# Recognition of a Fusobacterium YhcH/YjgK/YiaL family protein by a helical minibinder

A methionine sits on a loop of the target, a YhcH/YjgK/YiaL family protein from Fusobacterium, with the side chains of a designed helix gathered around it. That helix belongs to a 71-residue minibinder, examined here one substitution at a time. All structures and outcomes are computed, and none has been confirmed by experiment.

Target sequence: MIYGEIKDLNQYKGISKNLDKAIEYILSGEYKKGTPGKNIIDGDNLYFNYPSCAMTKEIRDGFFEGHKKYIDIHIVISGEENLGYTPRSEVTIKQKYDSEGDCELYDGALKNIFHVTEDRFVMFFPDEPHMALLKVGEIKEITKVIFKVLV

Starting binder sequence: MIELLERILRPYEKQLEVLLKPLNAADFRFNNYNSEKSQREYQKAFNAYKPVFDEYAPYKKMYKRELRKAQ

Folding the sequences together gives this model.
Amino acid sequence: MIYGEIKDLNQYKGISKNLDKAIEYILSGEYKKGTPGKNIIDGDNLYFNYPSCAMTKEIRDGFFEGHKKYIDIHIVISGEENLGYTPRSEVTIKQKYDSEGDCELYDGALKNIFHVTEDRFVMFFPDEPHMALLKVGEIKEITKVIFKVLV
Amino acid sequence: MIELLERILRPYEKQLEVLLKPLNAADFRFNNYNSEKSQREYQKAFNAYKPVFDEYAPYKKMYKRELRKAQ
Repeated sequence: MIYGEIKDLNQYKGISKNLDKAIEYILSGEYKKGTPGKNIIDGDNLYFNYPSCAMTKEIRDGFFEGHKKYIDIHIVISGEENLGYTPRSEVTIKQKYDSEGDCELYDGALKNIFHVTEDRFVMFFPDEPHMALLKVGEIKEITKVIFKVLV
Repeated sequence: MIELLERILRPYEKQLEVLLKPLNAADFRFNNYNSEKSQREYQKAFNAYKPVFDEYAPYKKMYKRELRKAQ
């Protein structure tokens, strides 16, 4: 997993072509012009999901998920959230991988918390268990996008 | 005041627990399956959850403040 500031995303070029495209798109700021729903940048290779609205939640209401086909990049447009991360070796499978949704669910303890603001990002690679939409202080409505980058 | 706020909050907390389940399920489906149906389900669940949360939140904030005073 990678956690950092959006302005520094160029440091992570060179991992894959699709990730390079995602980094260039994010740095351009064009995601801020996205519309609710699925926003396609390069077919199935690169898109982002834009919920029309999102509520943060208590840790106890969160769930661990992971992916096998796509890299997730979480970016906040307005507000803030916490995201949780726990290494794959420290969780157990709750729901087996479903290739239709590219998703697997896990049970585990929350080990690490990352504060994502409008200036920060968090990136999860395949097999990296994560929990999204955790509150920062109070439960609040936020605006965020989730980039999906085909490995 | 603490007891009064607890009585006000209890029905909201029960209602929000019920409304949160479909909201979480729709959020999961939207982010992983991303169909027009999942988008409508998410919006419907959000529209049911948000007004109740907005009524609840001021009372919860007041309750937390009263608990801190009693420490």

The methionine is the target's M55, and it is met by F46, Y49, K50 and F53 of the binder's second helix. The binder's first helix and the loop after it cover another stretch of the target, which includes N49, F63 and the acidic D61, E65, D98 and E100. In each round, a script makes a substitution in the best design so far, called the parent, and the variant is compared with that parent.

## 1. Y33N

For the Y33N variant, the predicted binding affinity declines. In the loop between the binder's helices, Y33 forms a hydrogen bond with the target's D98 and lies against its E100, G101 and C103. Asparagine keeps no lasting contact with the target. It can form hydrogen bonds too, but is probably too short to reach these partners. The parent keeps its tyrosine.

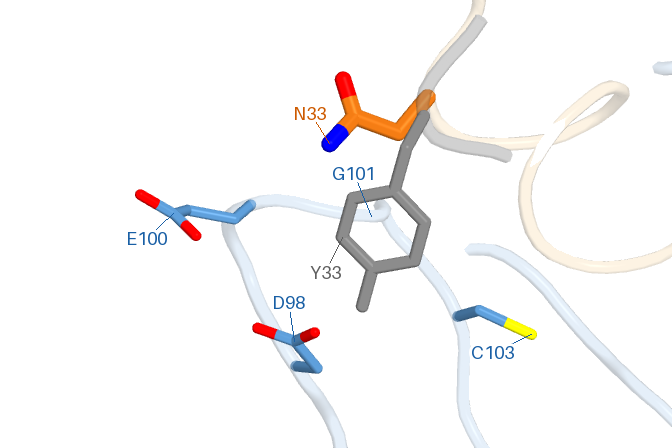
Y33N beside the target's D98, E100, G101 and C103, with the old side chain in gray, the new one in orange and target residues in blue. Dashes in these pictures mark polar contacts in a single prediction; some don't hold up in repeat predictions, and the text doesn't count them.

## 2. F30Y

In the modelled complex, the F30Y variant binds about as favorably as the parent. F30, in the binder's first helix, rests against the target's G37, N49, Y50 and P51. Tyrosine preserves most of this packing, loses the contact with N49, and adds hydrogen bonds to the backbone of G37 and Y50. A hydroxyl must shed water to make such bonds, which may explain why they bring no net gain. F30 stays.

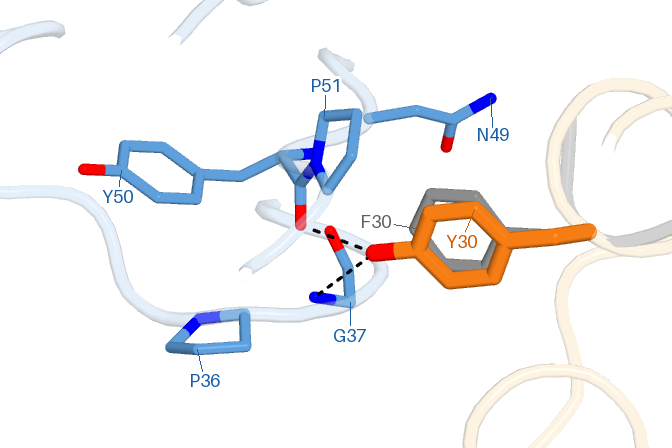
F30Y with the target's P36, G37, N49, Y50 and P51.

## 3. F53A

For the F53A variant, the computed strength of binding shrinks sharply. The ring of F53, in the binder's second helix, covers the target's M55 and I139, a natural pairing of nonpolar surfaces. With alanine, the complex cannot be modelled reliably, so no new contacts can be assigned. The likely cause is the loss of a hydrophobic anchor, and the substitution is discarded.

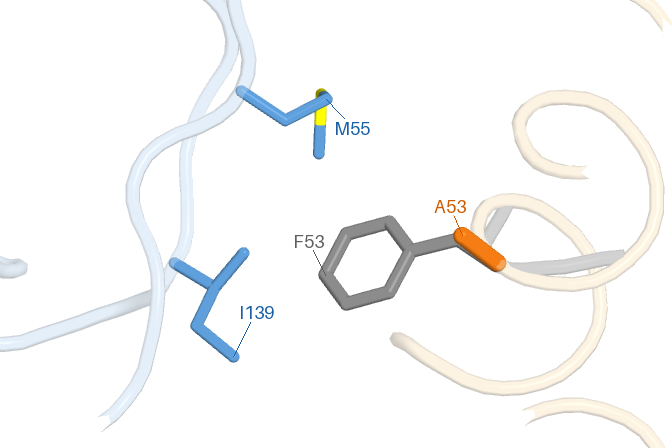
F53A, with the variant laid onto the parent's pose, beside the target's M55 and I139.

## 4. L20H

Predicted affinity for the target improves after L20H. L20, in the binder's first helix, touches the target's D61. Histidine keeps that contact and also reaches the target's K57, while the binder's L23 comes to rest against M55. A polar ring plausibly suits these charged neighbors better than leucine does, although the new packing at L23 may contribute as well. The variant becomes the parent.

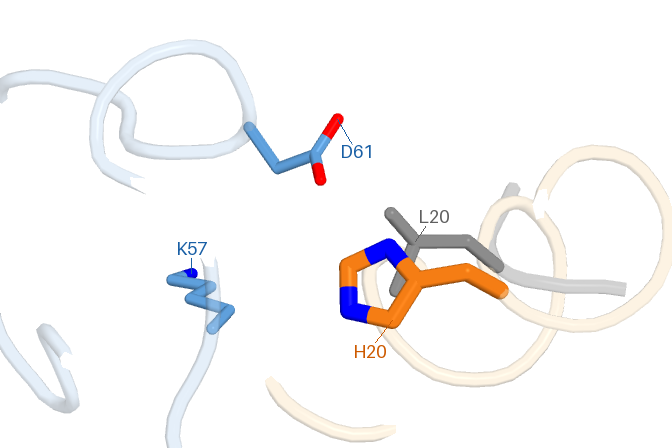
L20H next to the target's K57 and D61.

## 5. Q43K

Once Q43K is introduced, the modelled interaction with the target persists essentially unaltered. Q43, in the binder's second helix, forms a hydrogen bond with the target's S52, whereas lysine finds no steady partner. The bond therefore seems to be worth little, as is common where water can take the place of either group. The parent retains Q43.

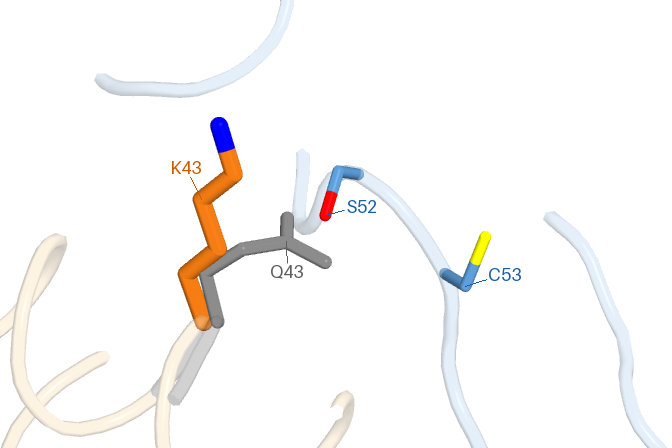
Q43K near the target's S52 and C53.

## 6. Q39L

For the Q39L variant, the computed binding affinity improves. Q39, in the binder's second helix, touches the target's G37, and leucine extends this contact to P36. A proline ring beside a glycine offers a surface that a nonpolar side chain can cover closely, which probably accounts for the gain. The hydrogen bond from the binder's Q43 to the target's S52 disappears, a further sign that it is dispensable. L39 joins H20 in the parent.

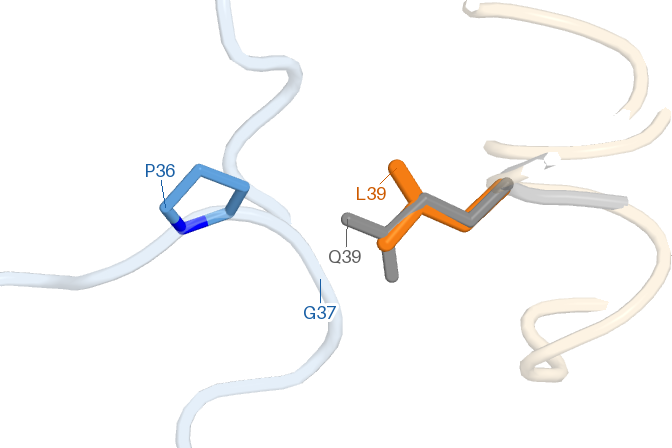
Q39L against the target's P36 and G37.

## 7. F53R

In the predicted complex, the F53R variant binds far less favorably than the parent. Arginine still touches the target's I139 and forms a hydrogen bond with its backbone, but it gives up the contact that phenylalanine makes with M55. The binder's H20, F30 and L39 also lose touch with the target's K57, Y50 and P36, respectively. A flexible, charged chain appears to be a poor replacement for the ring, with effects that spread across the interface. F53 remains.

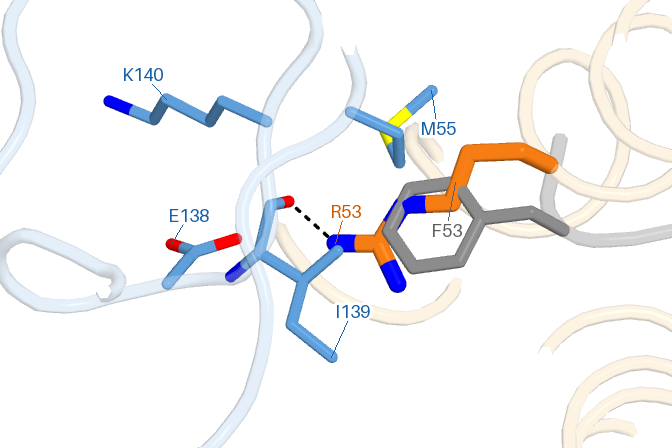
F53R among the target's M55, E138, I139 and K140.

## 8. F30A

For the F30A variant, the predicted strength of binding shrinks. Alanine keeps none of the ring's contacts with the target's G37, N49, Y50 and P51. The binder's L39, Y42 and F46 also slip away from the target's P36, P51 and A54, respectively, although the bond between Q43 and the target's S52 returns. Since tyrosine is tolerated here, an aromatic ring seems to be what fills this space and steadies the neighboring packing. The parent is unchanged.

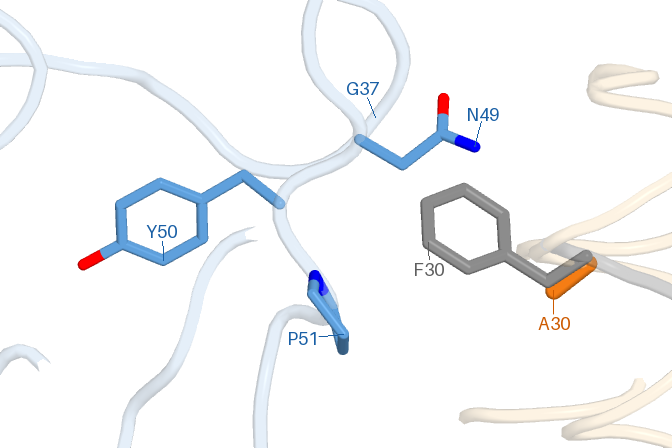
F30A with the target's G37, N49, Y50 and P51.

## 9. F53A

Computed affinity for the target is greatly reduced after F53A, now made in the parent carrying H20 and L39. Alanine only grazes the target's M55 and no longer reaches I139, and the binder's Y33 loses its contact with the target's C103. The gains made elsewhere evidently cannot offset the missing ring. Both replacements at position 53 point to a need for a large nonpolar side chain spanning M55 and I139, and F53 is kept.

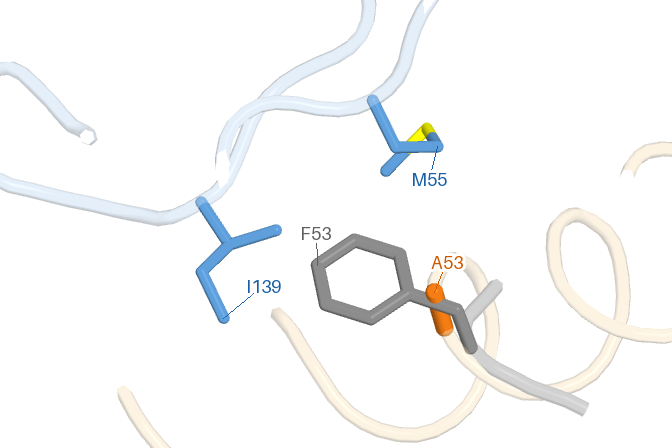
F53A beside the target's M55 and I139.

## 10. P11E

Once P11E is introduced, the predicted interaction remains much as it was. Position 11 lies in the binder's first helix, and neither proline nor glutamate makes steady contact with the target. Glutamate is generally more at home in a helix, but no benefit to the interface shows here. The substitution is not carried forward.

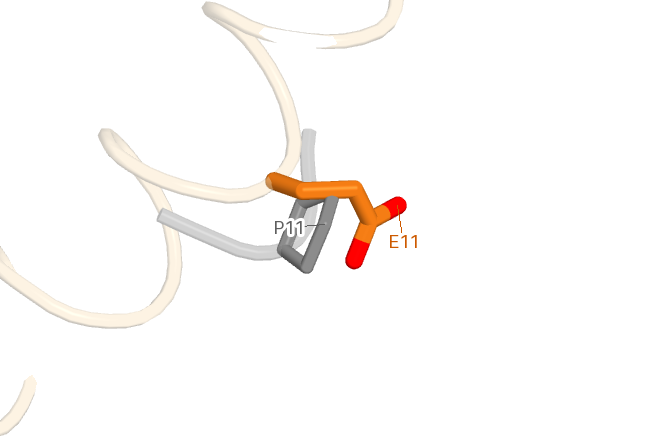
P11E, with no target residue close enough to be drawn.

## 11. L23I

For the L23I variant, the modelled binding affinity declines steeply. L23, in the binder's first helix, leans on the target's M55, and isoleucine fails to hold this contact. The binder's L39 and F46 also lose the target's G37 and A54, respectively. The two side chains are isomers, so shape is the likely explanation: isoleucine branches closer to the backbone, fits a helix less readily and places its bulk differently. L23 stays.

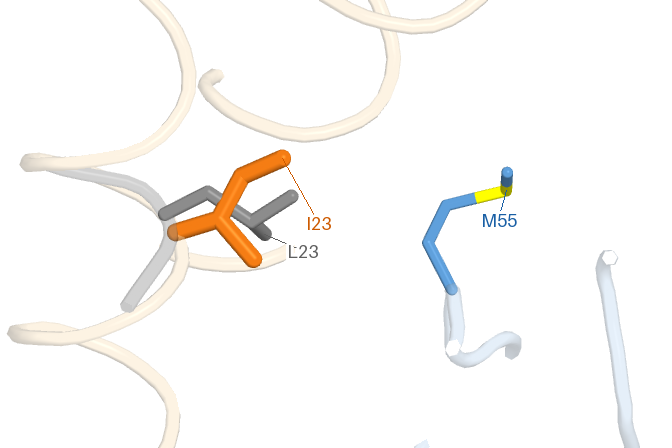
L23I near the target's M55.

## 12. Q15E

In the computed complex, the Q15E variant binds about as favorably as the parent. Neither side chain at this position in the binder's first helix engages the target steadily. The added negative charge presumably lies too far from the interface to matter, and the parent keeps Q15.

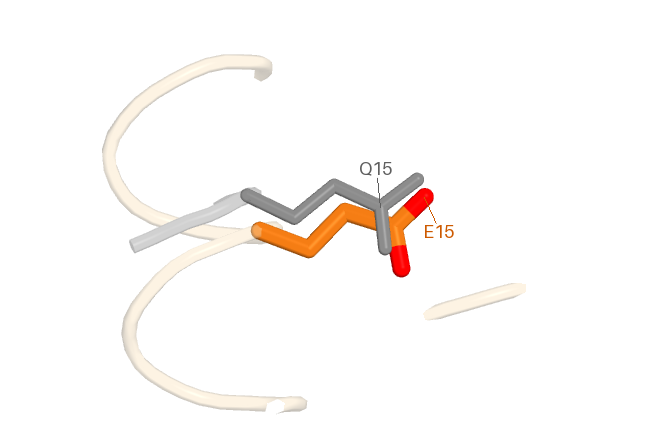
Q15E, with no target residue near enough to be shown.

## 13. N34P

For the N34P variant, the predicted strength of binding grows. In the binder's loop, N34 touches the target's K38 and forms a hydrogen bond with its N49. Proline gives up that bond and lies against both residues. The contacts alone do not explain the gain, but proline restricts the backbone and may hold the loop in a shape suited to binding. The variant becomes the parent, carrying H20, P34 and L39.

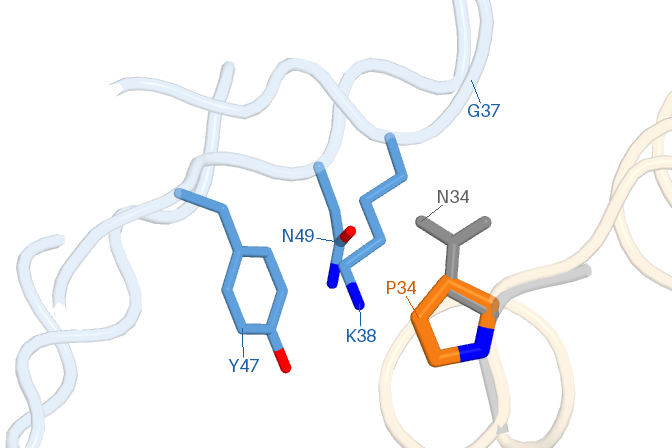
N34P with the target's G37, K38, Y47 and N49.

## 14. N32D

Modelled affinity for the target is sharply reduced after N32D. N32, at the end of the binder's first helix, forms a hydrogen bond with the target's E65 and touches its C103. Aspartate has nearly the same shape and keeps the C103 contact, but it replaces a hydrogen bond donor with a negative charge close to E65. The lost bond and the repulsion together probably explain the drop. N32 is retained.

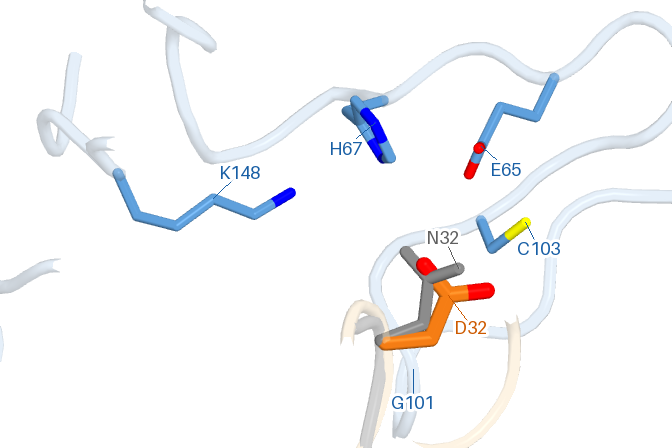
N32D among the target's E65, H67, G101, C103 and K148.

## 15. L39I

Once L39I is introduced, the computed interaction persists at about the same strength. Like leucine, isoleucine covers the target's P36 and G37, and it also reaches P51 without evident benefit. The exchange that is costly at binder position 23 is tolerated here, suggesting that this surface asks for nonpolar bulk more than for an exact shape. The parent keeps L39.

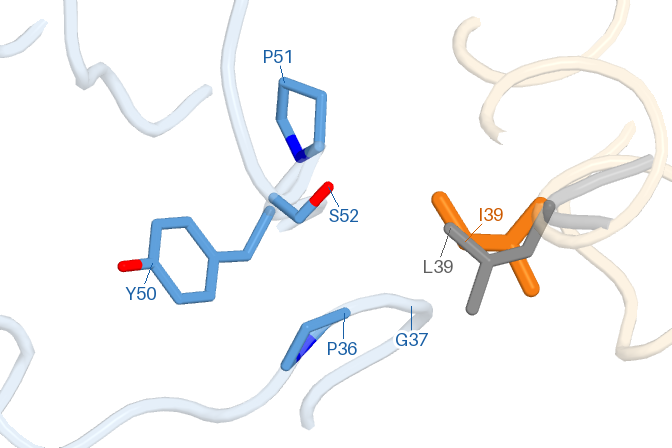
L39I with the target's P36, G37, Y50, P51 and S52.

## 16. Y33R

For the Y33R variant, the predicted binding affinity holds steady. Arginine trades the tyrosine's hydrogen bond and packing for salt bridges with the target's D98 and E100, and the binder's N32 gains a contact with the target's G101. Given the decline with asparagine, the position seems to need a side chain long enough to engage this acidic loop, whether through a hydroxyl-bearing ring or a positive charge. With no clear gain, Y33 stays.

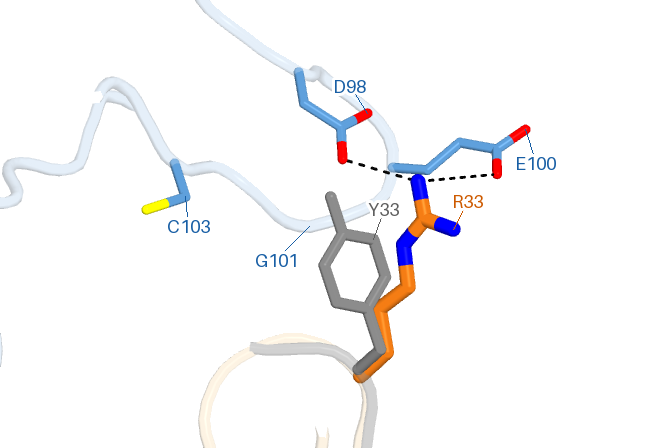
Y33R beside the target's D98, E100, G101 and C103.

## 17. F28K

In the modelled complex, the F28K variant binds less favorably than the parent. F28, in the binder's first helix, nestles against the target's F63, C103 and L105. Lysine still touches F63 and L105 but loses C103. The binder's N32 and Y33 gain contacts with the target's G101, yet N32 loses its bond to E65, Y33 leaves C103, and L23 leaves M55. A slender chain with a charged tip probably fills this nonpolar patch less well than a ring, and F28 is kept.

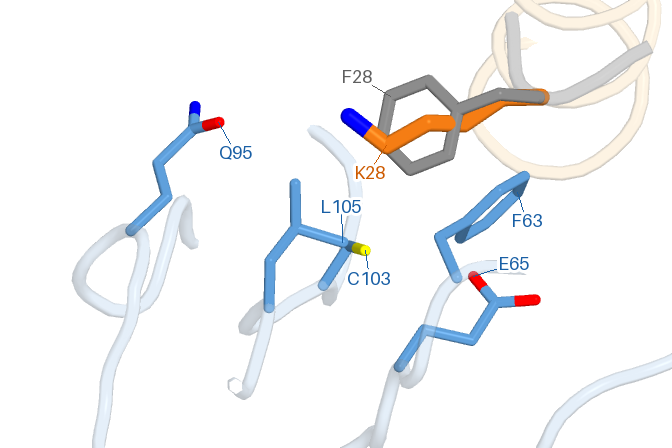
F28K among the target's F63, E65, Q95, C103 and L105.

## The final design

The best design overall is the parent established in round 13, which combines L20H, Q39L and N34P. It is predicted to bind far more favorably than the starting design, and its interface is modelled with confidence.

Final binder sequence: MIELLERILRPYEKQLEVLHKPLNAADFRFNNYPSEKSLREYQKAFNAYKPVFDEYAPYKKMYKRELRKAQ

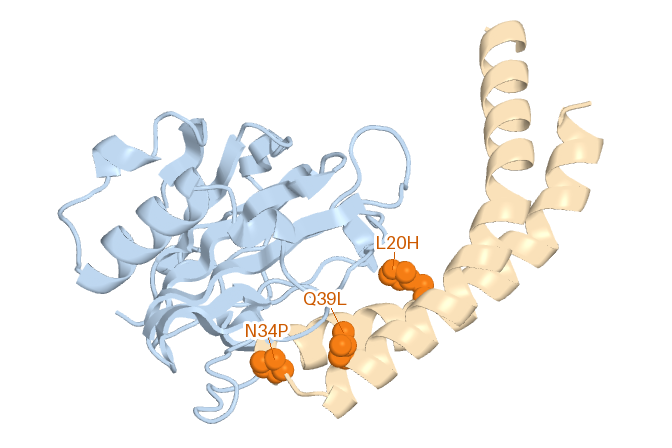
The whole final complex, with the target in pale blue, the binder in pale orange and the side chains that differ from the start as orange spheres.

## What this target wants from a binder

The predictions favor close nonpolar packing around the target's M55, with phenylalanine at binder position 53 reaching across to I139 and leucine at position 23. They also favor an aromatic ring at position 30 against the target's G37, Y50 and P51, and phenylalanine at position 28 against its F63, C103 and L105. Leucine or isoleucine suits position 39, over the target's P36 and G37, and proline suits the binder's loop at position 34.

Where the target is charged, the predictions favor histidine at binder position 20 beside K57 and D61, a neutral donor such as asparagine at 32 facing E65, and tyrosine or arginine at 33 reaching D98 and E100. The binder's N24, N31, Y42, F46, Y49, K50 and K64 also meet the target, but their importance is untested. The substitutions at positions 11, 15 and 43 make little predicted difference.

The changes to avoid, on this computed evidence, are shortening the side chains at binder positions 30, 33 and 53, placing a positive charge at 28 or 53, using isoleucine at 23, and setting a negative charge against the target's E65.